Interviewer: The target is histone acetyltransferase HPA2/related acetyltransferase from Hahella: MREDADVRFIPLKTNQLSEAFAAYKAGLYTSIDTAFGWDEDYQTQRFHRSYAVEDLYWIFRADNRVGLICYRLLEDALHLHLALIFKEAQRQGLGSQVMEQLRRLTQDNNRPVTLSSFKSNPDAVRFYQRHGYRITGEDAHFFELTRDCNQRD

The starting nanobody, numbered sequentially along its chain, is: QVQLQESGGGLVQPGGSLRLSCAASGFTFRFAVMSWVRQAPGEGREWVSSIRTYDGATYYDDSVKGRFTIARDNVKNTLYLLMDSLKSDDTAVYYCTTEERAASSPIPYIVWGQGTQVTVSS

Here is the predicted structure of the unmutated complex.
Amino acid sequence: MREDADVRFIPLKTNQLSEAFAAYKAGLYTSIDTAFGWDEDYQTQRFHRSYAVEDLYWIFRADNRVGLICYRLLEDALHLHLALIFKEAQRQGLGSQVMEQLRRLTQDNNRPVTLSSFKSNPDAVRFYQRHGYRITGEDAHFFELTRDCNQRD
Amino acid sequence: QVQLQESGGGLVQPGGSLRLSCAASGFTFRFAVMSWVRQAPGEGREWVSSIRTYDGATYYDDSVKGRFTIARDNVKNTLYLLMDSLKSDDTAVYYCTTEERAASSPIPYIVWGQGTQVTVSS
Repeated sequence: MREDADVRFIPLKTNQLSEAFAAYKAGLYTSIDTAFGWDEDYQTQRFHRSYAVEDLYWIFRADNRVGLICYRLLEDALHLHLALIFKEAQRQGLGSQVMEQLRRLTQDNNRPVTLSSFKSNPDAVRFYQRHGYRITGEDAHFFELTRDCNQRD
Repeated sequence: QVQLQESGGGLVQPGGSLRLSCAASGFTFRFAVMSWVRQAPGEGREWVSSIRTYDGATYYDDSVKGRFTIARDNVKNTLYLLMDSLKSDDTAVYYCTTEERAASSPIPYIVWGQGTQVTVSS
């Protein structure tokens, strides 16, 4: 039985940016290093450019920090830029709880949720589709997915 | 297919100006973080400037702050770099890139253009 507590998105404080970068690096280092080579100074500066503190949140379940999420609340959509569940918290259904919390955040203002997902990761695409997302566009490497504001799981 | 095509490079004297353009296609430009990166001969790649296309926030390396201006056009899917007060140290191939787009781990996808040469010499 899962805990009945929903995940919560807790706003990042400015003094937590280095901690958020450490979490980002732990989740993405191998992929970035393999593809491009990891340059610590470049990646640190890139993180601060790509992930504004006002768009960053810790993911909590109960009192445990379990991930990092970046989403951008636009006039016409909530755009999910990054959702990262810490390795030790993976495979505990937290992905579904994150999707449910995003739905709640957009209910009151009727914004859809949009995201990009790799075509080469079909499990992720199927996961989003199970949560009411539709493919609304694509390019050579990505599907663009949208969940309309009144969709349920 | 994601495509990035830079243009606008050239030979210019110190103190001169250039405007670089990068035509982007094959991805959702308005949700991107777009960047200019440069590489001088025998050197690693050096980040120059970035813009978050959805809200227009801009970022600059200290060596170019006040001299370079990054801009975007979300209708034309075009990234710009306006370079003023050019110095010999600015000589490099300039690349347009899109950095991260994926919501979920594992892999951000980073795409590079072919680059455009900027040469500043007296």

Designer: All structures and binding outcomes here are computed predictions, not measurements.

Interviewer: In the binder's CDR3, A103 makes backbone-to-backbone hydrogen bonds with target A83 and S116. Is binding gained or reduced with A103Y?

Designer: Reduced, the prediction says, and no reliable pose emerges. A backbone held so close to the target's strands probably leaves little room for tyrosine. Alanine stays.

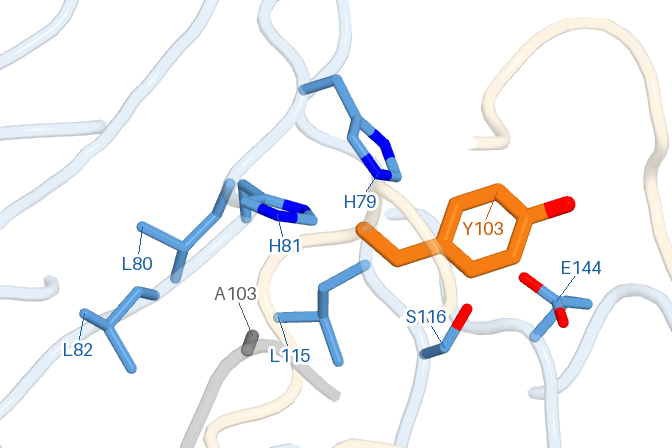
A103Y overlaid on the parent pose, with the old side chain gray, the new one orange, and target residues including L80, L115 and S116 blue. These views use one predicted model apiece and draw its polar contacts as dashes; the text counts only contacts that most of the models share.

Interviewer: Binder R30 in CDR1 forms a salt bridge with target D76, while S105 in CDR3 has no steady partner. Good or bad for binding: R30K with S105D?

Designer: Bad, as modelled, so neither is kept. The binder cannot be placed with confidence, and this step doesn't separate the two mutations.

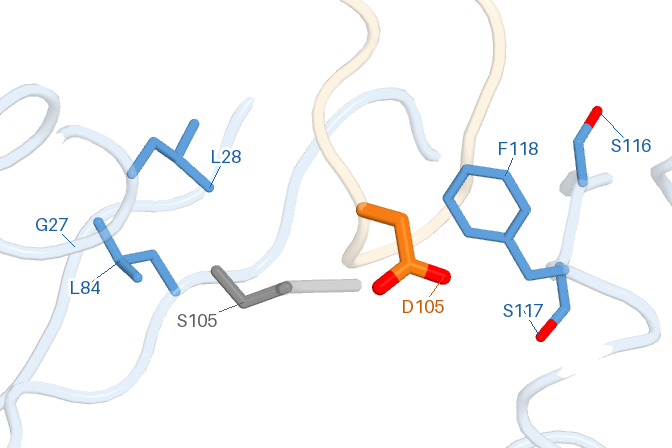
S105D overlaid on the parent pose, near target L28, S117 and F118.

Interviewer: Binder R52 in CDR2 grazes target R49, S50, A52, E54 and R72, and Y109 in CDR3 has no stable contact. With R52M and Y109L, should we expect improvement?

Designer: No, expect a decline. The pose becomes uncertain, and such slight original contacts don't explain why. Both mutations are dropped.

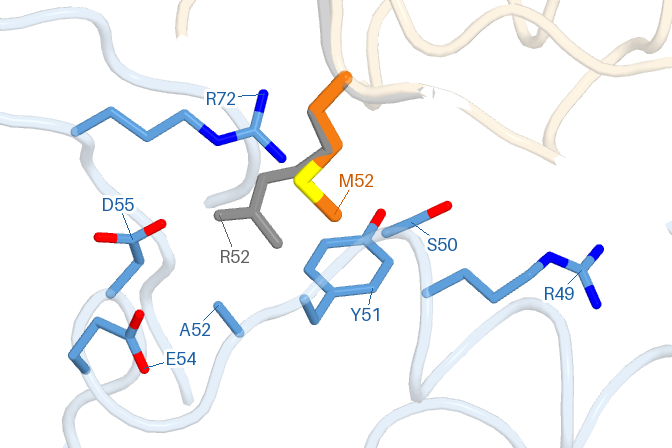
R52M overlaid on the parent pose, beside target R49, A52, E54 and R72.

Interviewer: Back to the binder's bridge with target D76. Is binding gained or reduced with R30K alone?

Designer: Neither; predicted binding is about the same, and R30 stays. Lysine keeps the bridge, while binder S104 picks up target S117 and Y128, and binder P106 meets target L82. The earlier paired decline therefore seems to involve S105D, alone or in combination.

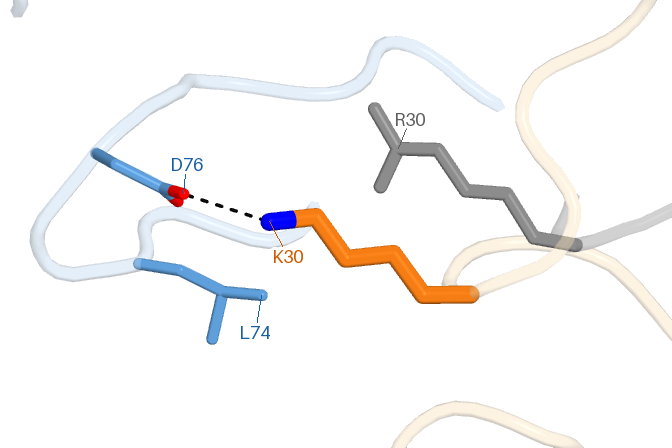
R30K beside target L74 and D76.

Interviewer: I107 in the binder's CDR3 rests against target F118. Good or bad: I107L?

Designer: Neither, by prediction. Leucine also reaches target S31, I32, A35 and F36, but binder E100 loses its hydrogen bond to target Y51. These changes may cancel out. Isoleucine remains.

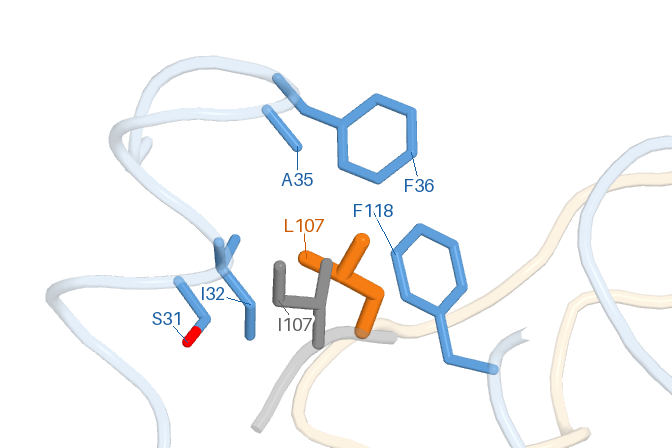
I107L among target S31, I32, A35, F36 and F118.

Interviewer: Binder S105 has no regular contact to lose. If we introduce S105L, should the binder improve?

Designer: No, expect a decline, with no dependable pose. Leucine's greasy bulk may disturb the loop, though no contacts establish that. The parent sequence is still the starting one.

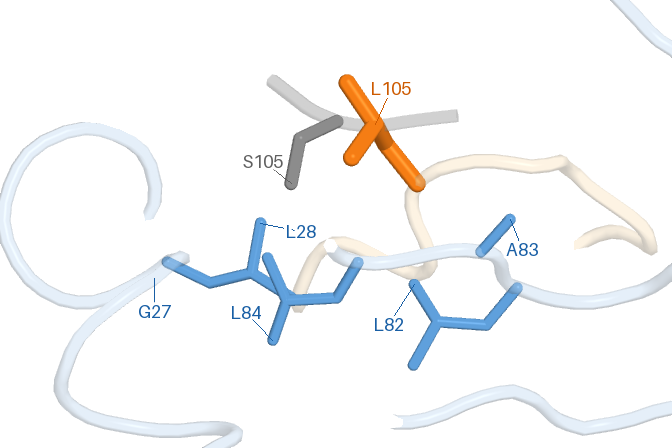
S105L overlaid on the parent pose, near target L28, L82 and L84.

Interviewer: In CDR3, binder E100 hydrogen-bonds to target Y24 and Y51 and pairs with R46. Binder R101 bridges to target D139 and E144 and lies against F142. Is binding gained or reduced with E100R and R101P?

Designer: Gained, by a large predicted margin. R100 takes over target D139, E144 and F142 and adds a hydrogen bond to S116, while P101 only brushes target R46, Y51 and H81. Binder V33 and R52 now engage target R49, and binder E99 bridges to target R46.

Arginine may reach the acidic patch better from position 100, with proline stiffening the loop, but neither mutation can take the credit alone. Both enter the parent sequence.

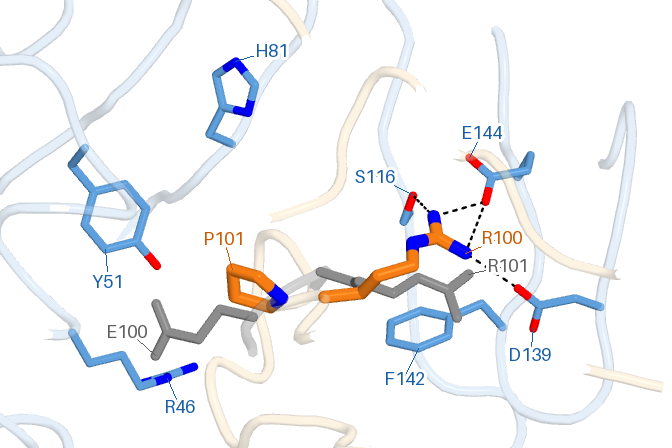
E100R and R101P with target R46, Y51, S116, D139, F142 and E144.

Interviewer: The next step replaces that arginine facing target S116, D139, F142 and E144. Good or bad: R100I?

Designer: Very bad, in the prediction. Isoleucine still touches target F142 but cannot form the salt bridges or the hydrogen bond. This patch apparently needs charge and polar reach as well as packing, so R100 stays.

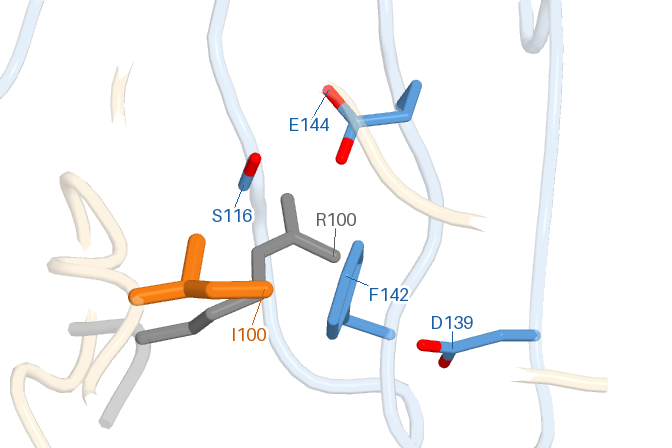
R100I facing target S116, D139, F142 and E144.

Interviewer: Binder Y109 now sits against target F118, H141 and F142, hydrogen-bonding to H141. Should we expect improvement from Y109M?

Designer: No, expect no meaningful change. Methionine covers the same rings without the hydrogen bond, suggesting that packing matters more here. Tyrosine is retained.

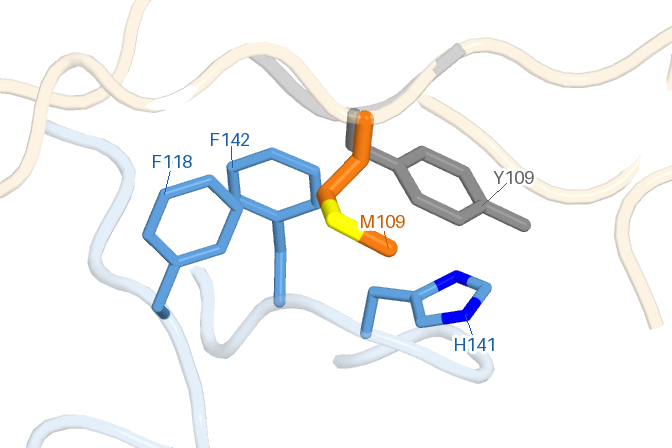
Y109M against target F118, H141 and F142.

Interviewer: The binder's D55, in CDR2, lies near the like charge of target E54. Is binding gained or reduced with D55E?

Designer: Reduced, as computed. Glutamate touches target R72 but approaches the target's own D55, so the extra length may merely relocate the repulsion. Binder V33, R100 and P108 also lose their respective contacts with target R49, S116 and F36. Aspartate stays.

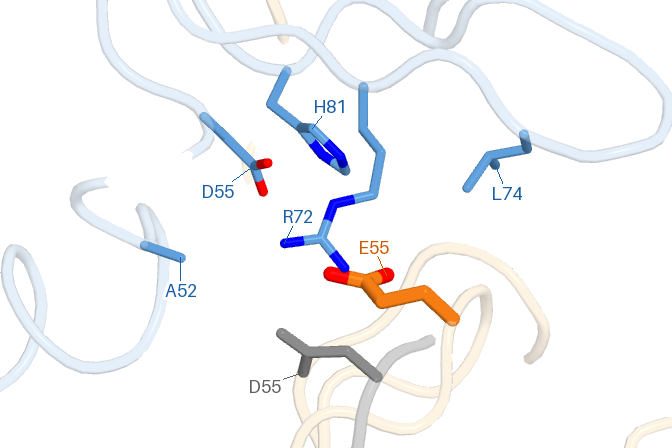
Binder D55E near target A52, D55 and R72.

Interviewer: Binder R52 now hydrogen-bonds to the backbone of target R49 and leans on target A52. Good or bad: R52S?

Designer: Bad, with a large predicted loss and no trustworthy pose. Serine is probably too short to reach that backbone. R52 is kept.

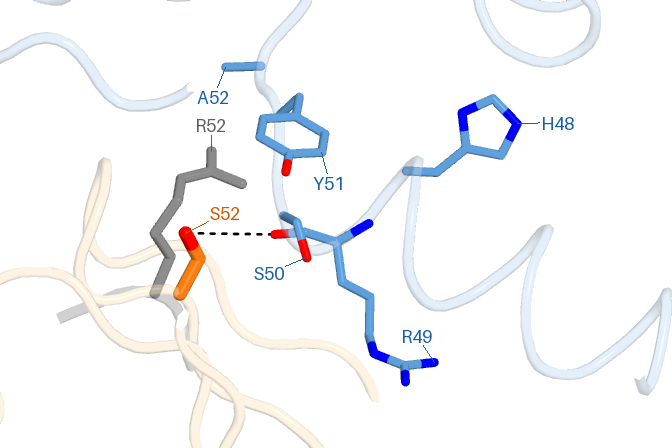
R52S beside target H48 through A52.

Interviewer: F27 in the binder's CDR1 only skims target D139. If we introduce F27K, should the binder improve?

Designer: Yes, improvement is expected, and K27 joins the parent sequence. Lysine makes only glancing contact with target E138, so direct contacts hardly explain it. A positive charge may suit this acidic neighborhood better than an aromatic ring.

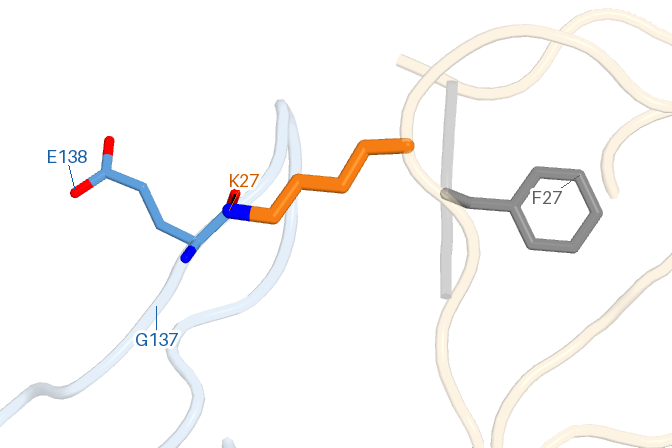
F27K near target G137 and E138, with the old binder overlaid on the new pose.

Interviewer: In CDR2, binder S50 brushes target R49. Binder R52 holds that residue's backbone and touches target A52, though close to positive target R72. Is binding gained or reduced with S50K and R52N?

Designer: Greatly reduced, in the model. K50 hydrogen-bonds to the backbone of target H48 and R49, but N52 has no steady partner. Binder S104 shifts from target Y128 to S117, F118 and N121, binder P106 leaves target L82, and binder Y109 loses its bond to target H141. Losing arginine plausibly contributes, given R52S, but lysine may too. Neither is kept.

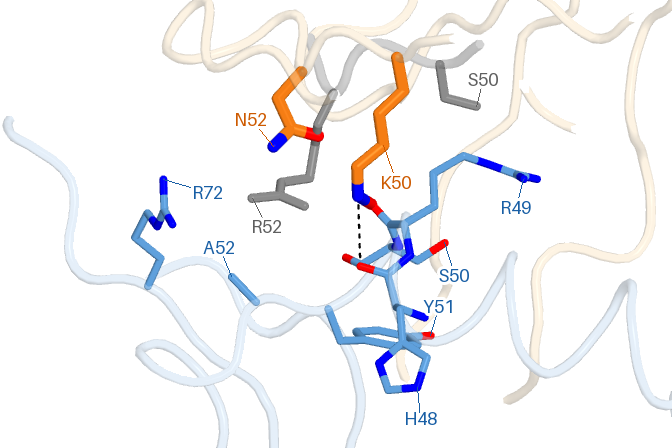
Binder S50K and R52N with target H48, R49, A52 and R72.

Interviewer: Binder R30 still pairs with target D76. Good or bad on this parent sequence: R30K?

Designer: Bad this time, by prediction, so R30 stays. The bridge survives and binder W47 meets target R49, but binder P106 loses target L82. The same mutation gains that contact in the starting design, so its effect probably depends on the surrounding sequence.

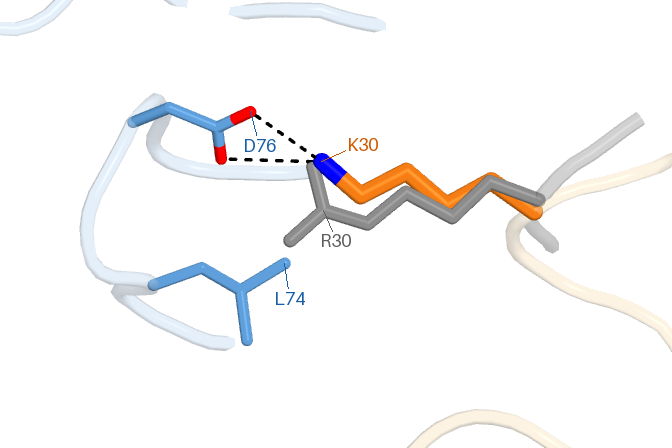
R30K next to target L74 and D76.

Interviewer: Binder R52 holds target R49 and A52. In CDR3, P106 nestles against target Y24, L28 and L82, its backbone bonded to R46. Should we expect improvement from R52Y with P106I?

Designer: No, expect a steep decline, with no convincing pose. The pair may remove a backbone anchor and loosen CDR3, but their shares can't be separated. Both are discarded.

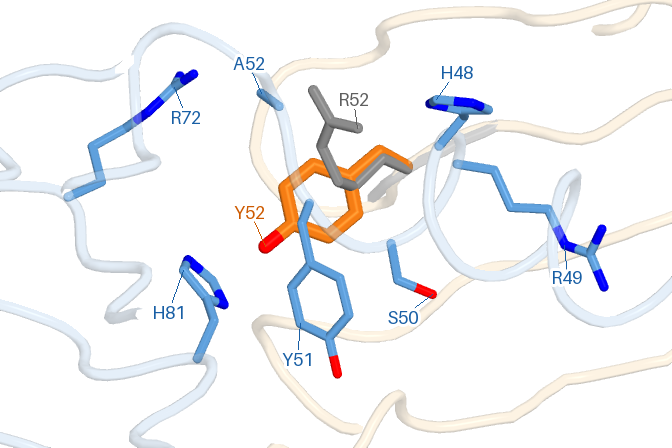
R52Y overlaid on the parent pose, near target R49, A52 and R72.

Interviewer: Binder K27 lightly touches target E138. Is binding gained or reduced with K27R?

Designer: Neither; it's predicted to be about unchanged, although arginine bridges to target E144 and binder W47 contacts target R49. Perhaps either positive side chain is enough here. K27 remains.

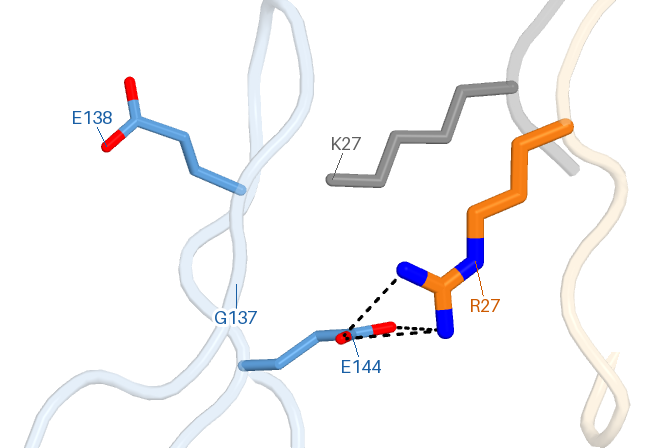
K27R with target G137, E138 and E144.

Interviewer: Binder S105 now grazes target F118 and N121. Good or bad: S105D?

Designer: Good, as predicted, and it is carried forward. Aspartate settles against target F118 and binder W47 against target R49, while binder A102 loses target F142. These contacts don't show why a negative charge helps. Since S105D fares worse alongside R30K in the starting design, the benefit may depend on the altered CDR3.

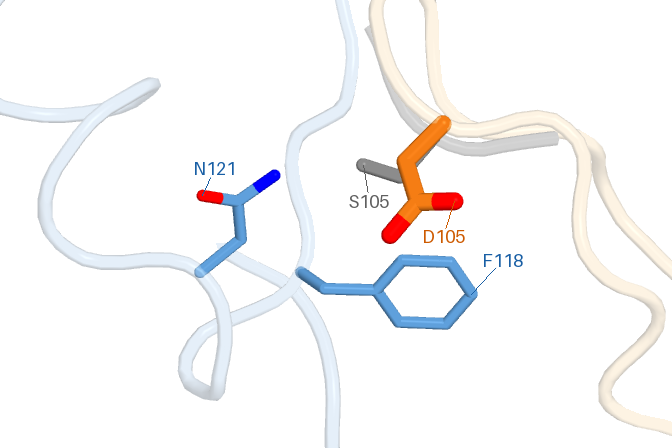
S105D beside target F118 and N121.

Interviewer: Binder Y54 in CDR2 hydrogen-bonds to target D55 and lies against R72 and H81. Binder E99 in CDR3 bridges to target R46. Should Y54R with E99D improve the binder?

Designer: No, expect a large decline. R54 bridges to target D55 and touches E54, while D99 keeps the R46 bridge and bonds to target S50. CDR1 contacts change too: binder F29 gains target R72 and L74, and binder R30 gains target H79, but binder F31 loses target L74, H79 and H81. The new contacts probably don't repay the lost aromatic packing, though neither mutation is isolated. Both are dropped.

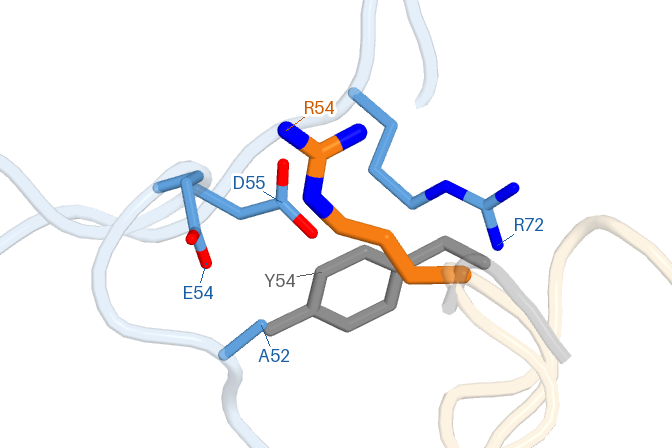
Y54R near target E54, D55 and R72, with the old binder overlaid on the new pose.

Interviewer: Which design comes out best overall?

Designer: The one carrying F27K, E100R, R101P and S105D. It has a confidently modelled interface and is predicted to bind far better than the start: QVQLQESGGGLVQPGGSLRLSCAASGKTFRFAVMSWVRQAPGEGREWVSSIRTYDGATYYDDSVKGRFTIARDNVKNTLYLLMDSLKSDDTAVYYCTTERPAASDPIPYIVWGQGTQVTVSS

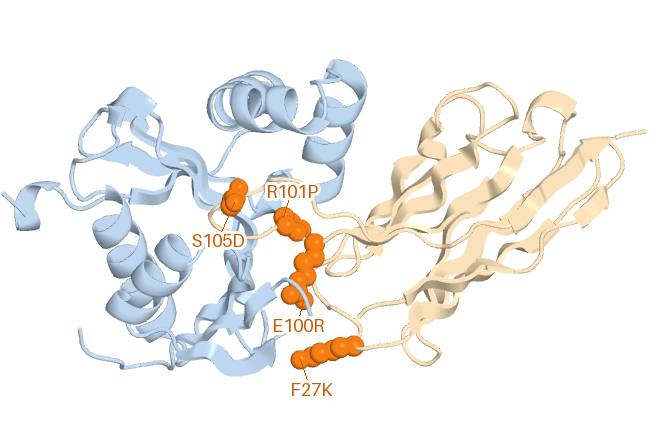
The final complex, with the target pale blue, the binder pale orange and side chains that differ from the start as orange spheres.

Interviewer: So what does this target want from a binder?

Designer: The predictions favor arginine at binder position 100, alongside P101, to meet target D139, E144 and F142, and arginine at 52 to reach the backbone of target R49. They favor small alanine at 103, where the binder's backbone pairs with the target's strands, a positive residue at 27 and, in this context, aspartate at 105.

The modelled packing comes from binder F31 and Y54 around target H81, binder P106 against target Y24, L28 and L82, and tyrosine or methionine at binder 109 against target F118 and F142. Binder R30 and E99 supply salt bridges to target D76 and R46.

The predictions argue against replacing binder R52 or R100, putting tyrosine at 103 or leucine at 105, lengthening binder D55, or trading aromatic packing for an extra salt bridge.